The binder, a nanobody (VHH), covered a patch on a STAS domain-containing protein from Acidobacteriota: a short helix near the C-terminus, its flanking loops and the adjacent strands. All structures and binding effects described here came from computation, not experiment.

Target sequence: MILQFTKRQIEPGMTSLEIRGSIHCGPECARLERQVEELIGISETRVILDMAGVTHMDSAAIGSLVRCLVKLKKAGGGLRMACAQPMVDYCLKITKLDKMLPNYGSVGEAAMGFSAAGTAQA

Starting nanobody: QVQLVESGGGLVQAGGSLRLSCAASGFISSKSATGWYRQAPGKEREFVAAISRRDGRTYYADSVKGRFTISRDNAKNTVYLQMNSLKPEDTAVYYCAVATPDSARGPRYEFYWGQGTQVTVSS

The two are predicted to dock like this:
């Protein structure tokens, strides 16, 4: 399945990035990281990954998520994740990254408390 | 379009309790979350609590954990904030907020805000 991205602004500075497909190392990871870099370039630094359509991720894809988080934090924002399927959620738990990237139950939940005034202190 | 009406605010003594209500009208997606924010005079608006429409998962700011409880009644499109052990620093205007797609198939998530209800906690 070809990896697809859809960007949706929720409010100024906060955008959801819907991802559909499988994320494997190499080109797919590079495309994901480029999407985040583009958002940083337009000052959209609070990013919510909508993971409902992500059916598979490997360890390189997990590394790409961490790199995106670091870049977004350096830009003054952050990264949140929503609707990850059980296999992706399990991968984050066994790598102990689930506290850095909690799996929110919906994009709306991930948006709550992700305000400019209180940037991701959870 | 979503319209939110808060109620239940008022004046209460420190250590007392209040229950806020947020009634919503209009389309509310099952992918939405409803929450409470508050703003004291001269301060920035801060997050208080949120609840998922779909599964009832709750989120709380550290400053209110153990004292406040958020709950919902999806049939009435209403969310409640039970505030116990109130302190003077809880004094603020409390706003209901909904983060939801603006229609069932709309790709855009929107924040909708109520008008606010005043909570005053006296010593």
């Amino acid at each position: 399945m070809i990896l697809q991205f859809t960007k949706r602004q929720i409010e100024p500075g906060m955008t959801s990035l819907e991802i559909r497909g499988s994320i494997h190392c190499g080109p797919e990871c590079a495309r994901l990281e480029r999407q985040v870099e583009e958002l940083i370039g337009i000052s959209e630094t609070r990013v919510i990954l909508d993971m409902a359509g992500v059916t598979h991720m490997d360890s390189a894809a997990i590394g790409s998520l961490v790199r995106c988080l670091v870049k977004l934090k350096k830009a003054g924002g952050g990264l949140r994740m929503a609707c990850a399927q059980p296999m992706v959620d399990y991968c984050l738990k066994i790598t102990k990254l689930d506290k850095m990237l909690p799996n929110y139950g919906s994009v709306g939940e991930a948006a709550m408390g992700f305000s400019a005034a209180g940037t991701a202190q959870a | 379009q979503v319209q939110l009406v808060e109620s239940g605010g008022g004046l209460v003594q420190a250590g007392g309790s209040l229950r806020l209500s947020c009634a919503a009208s209009g389309f509310i997606s099952s992918k939405s979350a409803t929450g409470w924010y508050r703003q004291a005079p001269g301060k920035e608006r801060e997050f208080v609590a949120a609840i998922s429409r779909r599964d009832g998962r709750t989120y709380y700011a550290d400053s209110v954990k153990g004292r406040f409880t958020i709950s919902r009644d999806n049939a009435k499109n209403t969310v409640y904030l039970q505030m116990n052990s109130l302190k003077p620093e809880d004094t603020a205007v409390y706003y209901c907020a909904v983060a939801t797609p603006d229609s069932a198939r709309g790709p855009r998530y929107e924040f909708y805000w109520g008008q606010g209800t005043q909570v005053t906690v006296s010593s």

Residues are numbered sequentially along each chain, without an antibody numbering scheme. Each candidate carried replacements in the nanobody and was compared with the parent, the best design up to that point.

## Candidate 1

Gly35→Thr added a side chain at a CDR1 position that only grazed target Met112. The replacement was predicted to destabilize the complex severely. No reliable binding pose emerged, perhaps because there was no room for a side chain here.

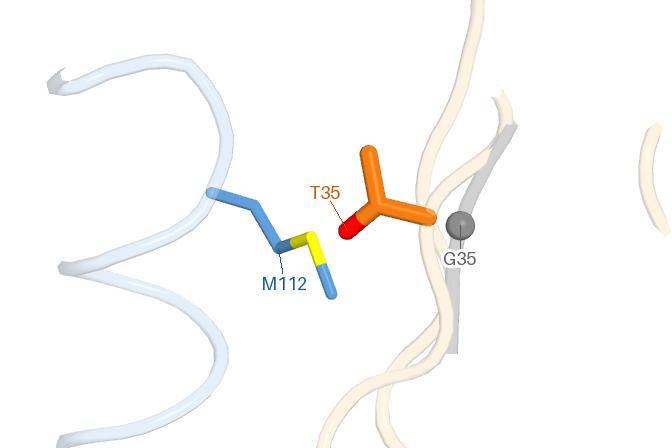
Gly35→Thr overlaid on the parent's pose near target Met112, with the old residue in gray, the new in orange and target residues in blue. The close-ups each come from a single predicted structure, whose polar contacts are dashed; the text counts only contacts that most of the models share.

## Candidate 2

Phe111→Ile removed a CDR3 ring that lay against target Ile10, Ala111 and Met112. This was predicted to strengthen binding, and the candidate became the parent. Isoleucine kept only the Ile10 contact. A compact hydrophobic side chain may have fitted more comfortably, though the contacts alone did not explain the gain.

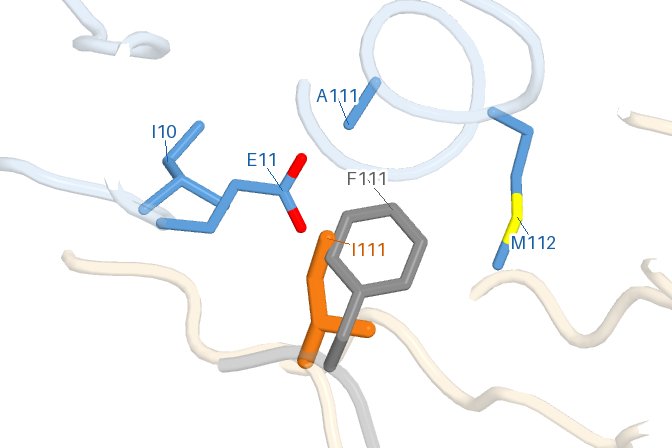
Phe111→Ile with target Ile10, Glu11, Ala111 and Met112.

## Candidate 3

Ser32→Ala in CDR1 came with Pro107→Arg and Glu110→Lys in CDR3. Ser32 had no lasting target contact, Pro107 rested on target Arg8 and Glu18, and Glu110 brushed target Ile10. The calculation strongly favored the combination, which became the parent.

Arg107 formed a salt bridge with target Glu18, while lying against the like-charged target Arg8. The binder's Arg108 gained a hydrogen bond to the backbone of target Gln9, and Ala32 and Lys110 added no contacts. The new polar links plausibly helped, but no single replacement could be credited.

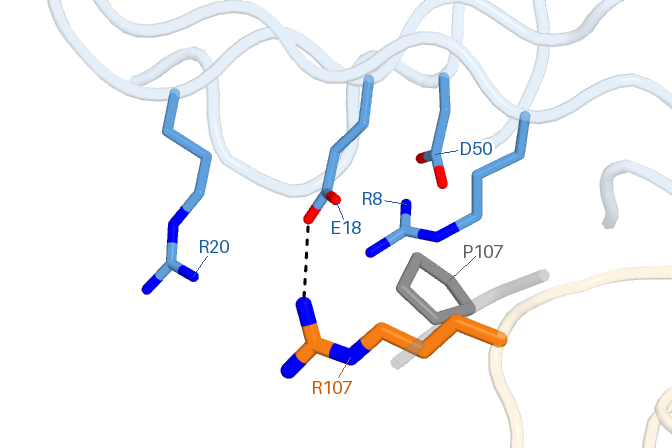
Pro107→Arg with target Arg8, Glu18, Arg20 and Asp50.

## Candidate 4

Gly35→Val put a hydrophobic side chain where glycine skimmed target Met112. Binding was predicted to weaken sharply, and the parent was kept. The model found no convincing pose. Valine resembles threonine in shape but lacks its hydroxyl, so bulk seemed a likelier problem than polarity.

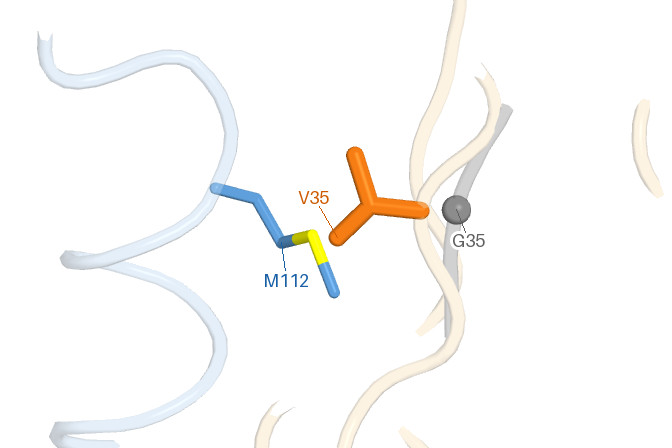
Gly35→Val overlaid on the parent's pose near target Met112.

## Candidate 5

Ala50→Leu and Ser52→Lys in CDR2 were joined by Tyr109→Trp in CDR3. Ala50 sat on target Met112, Ser52 on target Glu109, and Tyr109 across target Ile10, Val107 and Gly108. The set was heavily disfavored by the calculation.

The nanobody adopted a different pose. Leu50 met target Pro86 and Met87, Lys52 met target Tyr90, and Trp109 met target Ser59, Ile62, Cys91 and Thr95. Enlarging three contact residues at once probably spoiled the original fit.

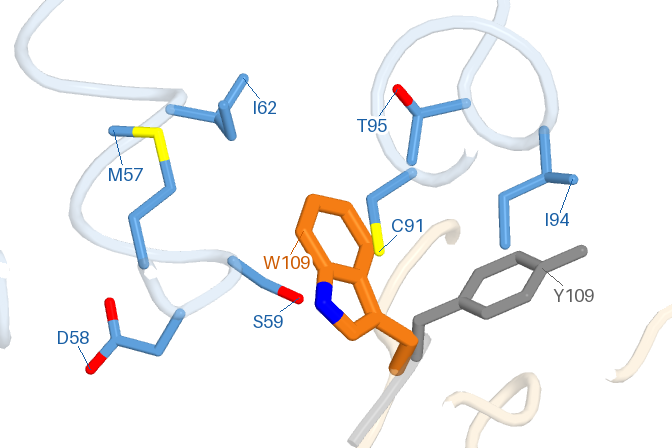
Tyr109→Trp, with the parent overlaid on the new pose, near target Ser59, Ile62, Cys91 and Thr95.

## Candidate 6

Gly35→Arg was paired with Arg108→Lys. Gly35 made marginal contact with target Met112, while Arg108, in CDR3, leaned on target Arg8 and hydrogen-bonded to the target's Gln9 backbone. A large destabilization of the complex was predicted, and no pose could be assigned with confidence. Crowding at position 35 may have been enough, leaving the effect of Lys108 unknown.

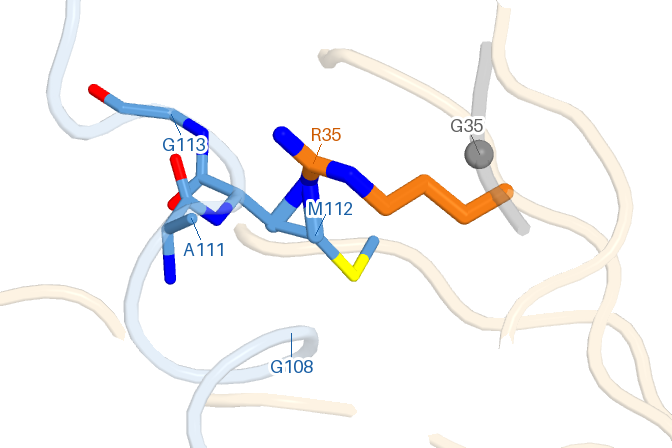
Gly35→Arg with target Gly108, Ala111, Met112 and Gly113.

## Candidate 7

Ser52→Tyr and Thr58→Lys both altered CDR2, where Ser52 touched target Glu109 and Thr58 had no regular partner. Together they were predicted to weaken binding greatly.

The pose shifted, with Tyr52 lying on target Tyr90 and hydrogen-bonding to the target's Pro86 backbone. Lys58 still found no partner, and the binder's Ala33 lost target Gly108 and Glu109. The ring was possibly too large for serine's place beside the helix, although it was not tried alone.

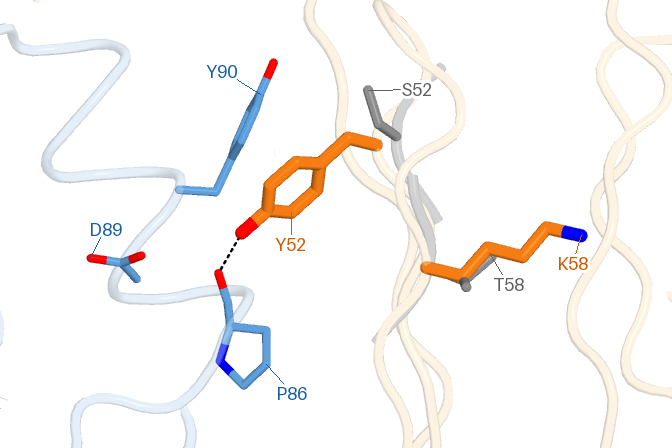
Ser52→Tyr and Thr58→Lys, with the parent overlaid on the new pose, near target Pro86, Asp89 and Tyr90.

## Candidate 8

This candidate combined Tyr59→Asn, Ala99→Tyr and Arg108→Gln. Tyr59, in CDR2, contacted target Tyr104, Glu109 and Ala122, with a hydrogen bond to Glu109. Ala99, in CDR3, faced target Gly108, and Arg108 engaged target Arg8 and Gln9. The calculation disfavored the trio by a wide margin.

In a shifted pose, Tyr99 spread over target Ile10, Gly108, Ala111 and Met112, while the binder's Ile111 lost Ile10. Asn59 and Gln108 hardly reached the target. The added ring apparently did not make up for the lost packing and hydrogen bonds.

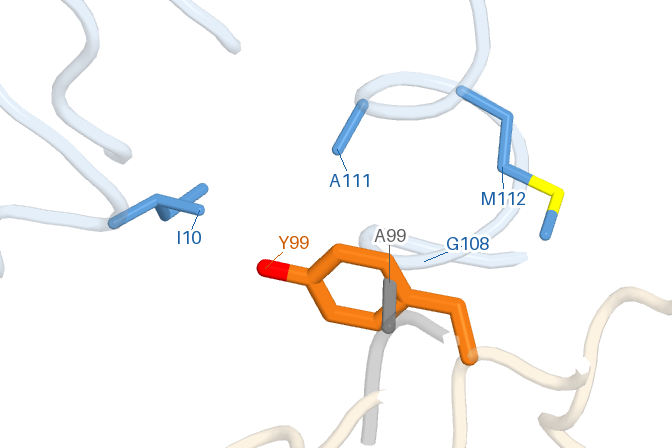
Ala99→Tyr with target Ile10, Gly108, Ala111 and Met112.

## Candidate 9

Arg57→Ser shortened a CDR2 residue that hydrogen-bonded to the backbone of target Asn103. Predicted binding was essentially unchanged, and the parent stayed. Serine lost that bond and only brushed target Glu109, suggesting that the bond contributed little.

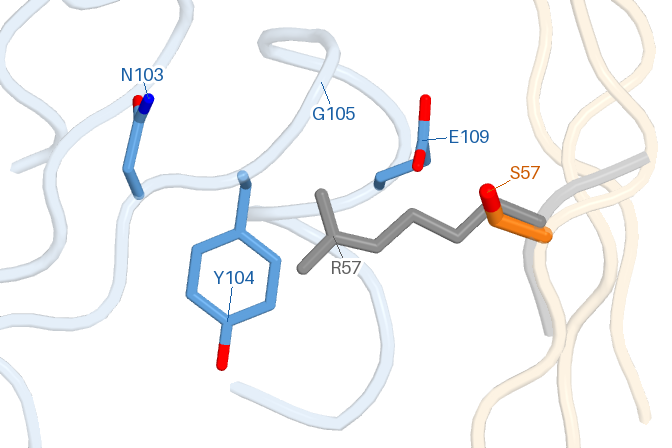
Arg57→Ser with target Asn103, Tyr104, Gly105 and Glu109.

## Candidate 10

Arg57→Ala left just a methyl group in place of the same link to target Asn103. The calculation neither favored nor disfavored it, so it was not carried forward. Alanine scarcely met target Glu109, while the binder's Arg54 gained a salt bridge to that glutamate. The bridge may have compensated, but given the serine result, Arg57 was more likely just dispensable.

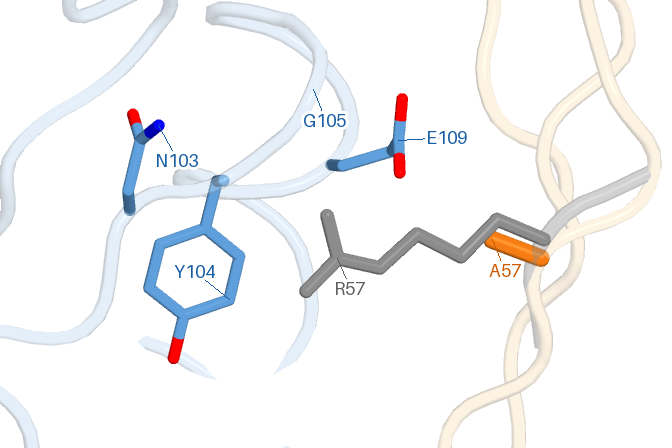
Arg57→Ala with target Asn103, Tyr104, Gly105 and Glu109.

## Candidate 11

Ala33→Asp, Arg54→Met and Tyr109→Phe changed one residue in each CDR. Ala33 nestled against target Gly108, Glu109 and Met112, Arg54 grazed target Gly105, and Tyr109 covered target Ile10, Val107 and Gly108. The three were predicted to destabilize the complex greatly, and no dependable pose remained. Burying an aspartate beside the target's acidic Glu109 was a plausible cause, though the other replacements could have contributed.

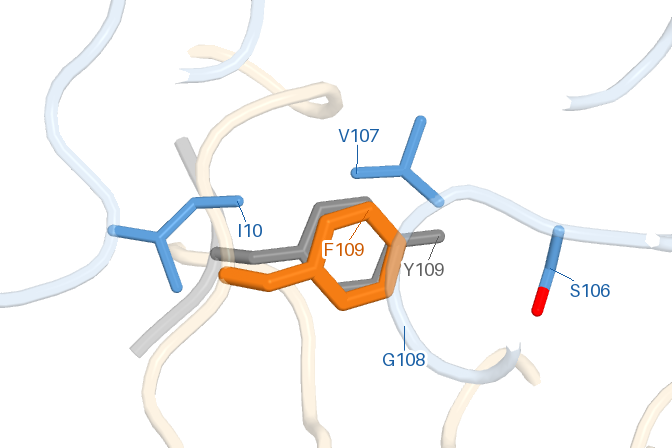
Tyr109→Phe with target Ile10, Ser106, Val107 and Gly108.

## Candidate 12

Ala50→Trp and Ala99→Tyr put rings in place of alanines that touched target Met112 and Gly108, respectively. Much weaker binding was predicted.

Trp50 contacted target Glu109 and Met112, and Tyr99 reached target Ile10, Gly108, Ala111 and Met112 while hydrogen-bonding to Glu11. However, the pose moved: the binder's Tyr59 lost target Tyr104 and its bond to Glu109, and Arg57 lost target Asn103. The rings probably wedged the binder out of position.

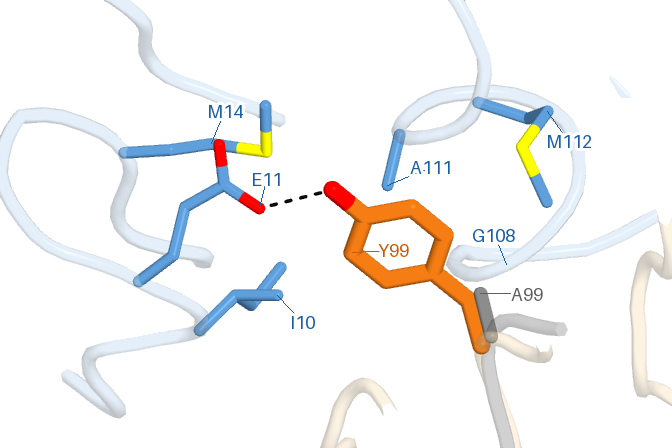
Ala99→Tyr with target Ile10, Glu11, Gly108, Ala111 and Met112.

## Candidate 13

Asp102→Val and Gly106→Ser changed two CDR3 residues with no persistent target contact. The pair was predicted to stabilize the complex, and this candidate became the parent.

Neither new residue engaged the target. The binder's Arg107 left target Arg8, easing a like-charge encounter, and Arg57 lost its bond to target Asn103. An effect on the loop's shape or charge was possible, but the contacts gave no clear explanation.

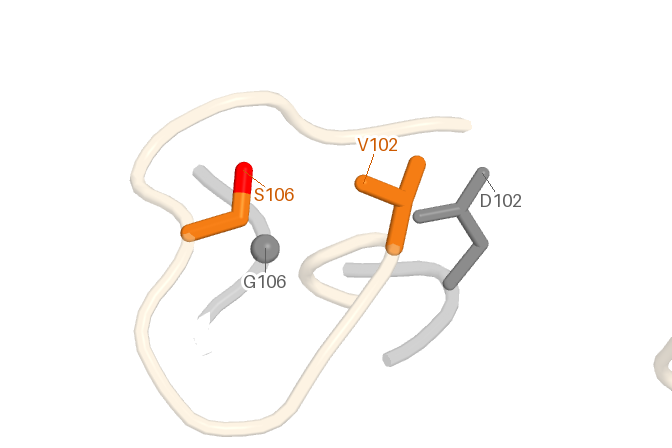
Asp102→Val and Gly106→Ser, with no target residue near enough to be drawn.

## Candidate 14

Ala50→Gly came with Val98→Thr and Ile111→Tyr in CDR3. Ala50 rested on target Met112, Val98 only skimmed it, and Ile111 lay on target Ile10. The calculation strongly disfavored these replacements.

Gly50 lost its contact, and Thr98 stayed marginal. Tyr111 touched target Ile10, Glu11, Met14, Ala111 and Met112 and hydrogen-bonded to the Ala111 backbone. As with phenylalanine, a ring here made more contacts in a lower-ranked design, though the gap at position 50 or the polar Thr98 could also have been responsible.

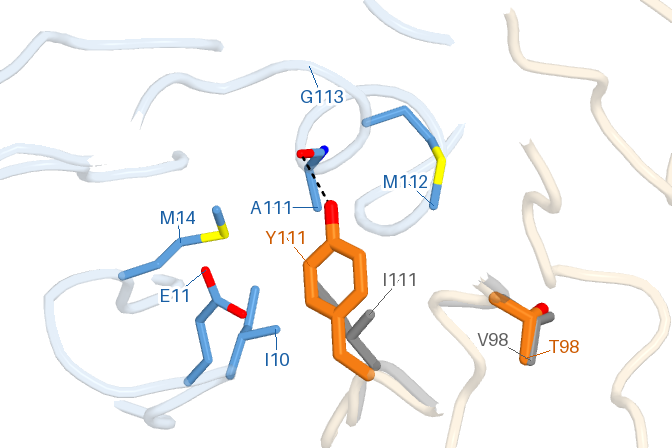
Ile111→Tyr and Val98→Thr with target Ile10, Glu11, Met14, Ala111 and Met112.

## Candidate 15

Gly35→Glu was combined with Tyr109→Phe. Gly35 lay just within reach of target Met112, and Tyr109 sat over target Ile10, Val107 and Gly108. Binding was predicted to weaken drastically, with no trustworthy pose. This matched every other replacement of Gly35, so the missing tyrosine hydroxyl could not be judged separately.

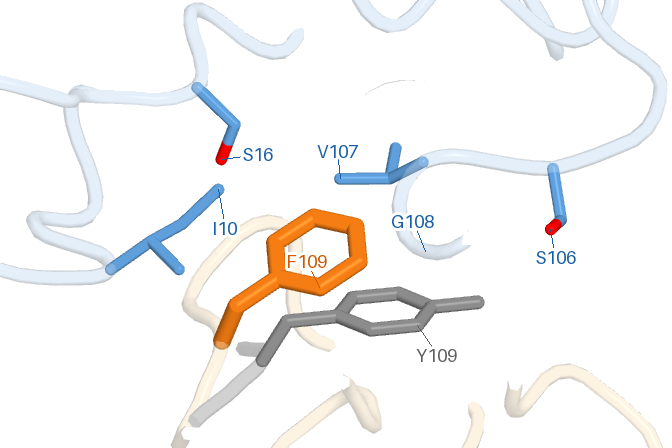
Tyr109→Phe overlaid on the parent's pose near target Ile10, Ser106, Val107 and Gly108.

## The resulting design

Candidate 13 was the best overall, carrying Ser32→Ala, Asp102→Val, Gly106→Ser, Pro107→Arg, Glu110→Lys and Phe111→Ile. Its interface was modelled with confidence, and it was predicted to bind far more strongly than the starting nanobody.

Final sequence: QVQLVESGGGLVQAGGSLRLSCAASGFISSKAATGWYRQAPGKEREFVAAISRRDGRTYYADSVKGRFTISRDNAKNTVYLQMNSLKPEDTAVYYCAVATPVSARSRRYKIYWGQGTQVTVSS

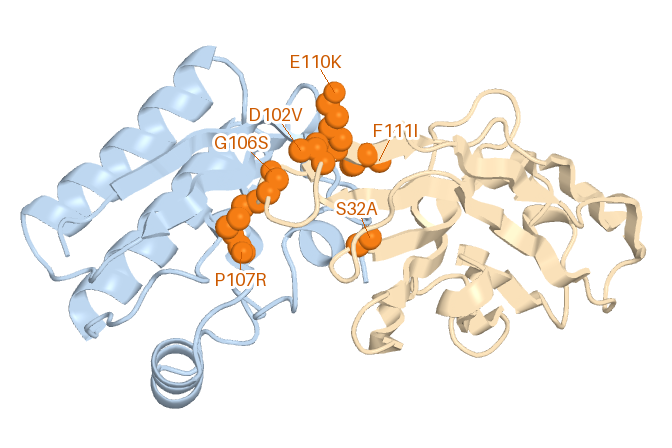
The final complex, with the target in pale blue, the binder in pale orange and side chains that differ from the start as orange spheres.

## What the target wanted

The predictions favored small binder residues against the target's helix and Met112: Ala33, Gly35, Ala50, Ser52 and Ala99. Aromatic residues surrounded them. Framework Tyr37 and Phe47 met target Met112 and Gly113, Tyr59 lay on target Tyr104 and, like Ser52, hydrogen-bonded to target Glu109, and Tyr109 covered target Ile10, Val107 and Gly108.

Along the target's strands, the calculation preferred isoleucine to phenylalanine at binder position 111, against target Ile10. The best design also had two arginines there, with Arg107 now forming a salt bridge to target Asp50 and Arg108 bonding to the target's Gln9 backbone. Binder position 57 tolerated small residues.

The clearest thing to avoid was a side chain at binder position 35. Bulk at 50, 52 or 99 and an acid at 33 also appeared only in strongly disfavored candidates, though always alongside other replacements. Overall, the predictions favored preserving the close fit on the helix over adding contacts with larger side chains.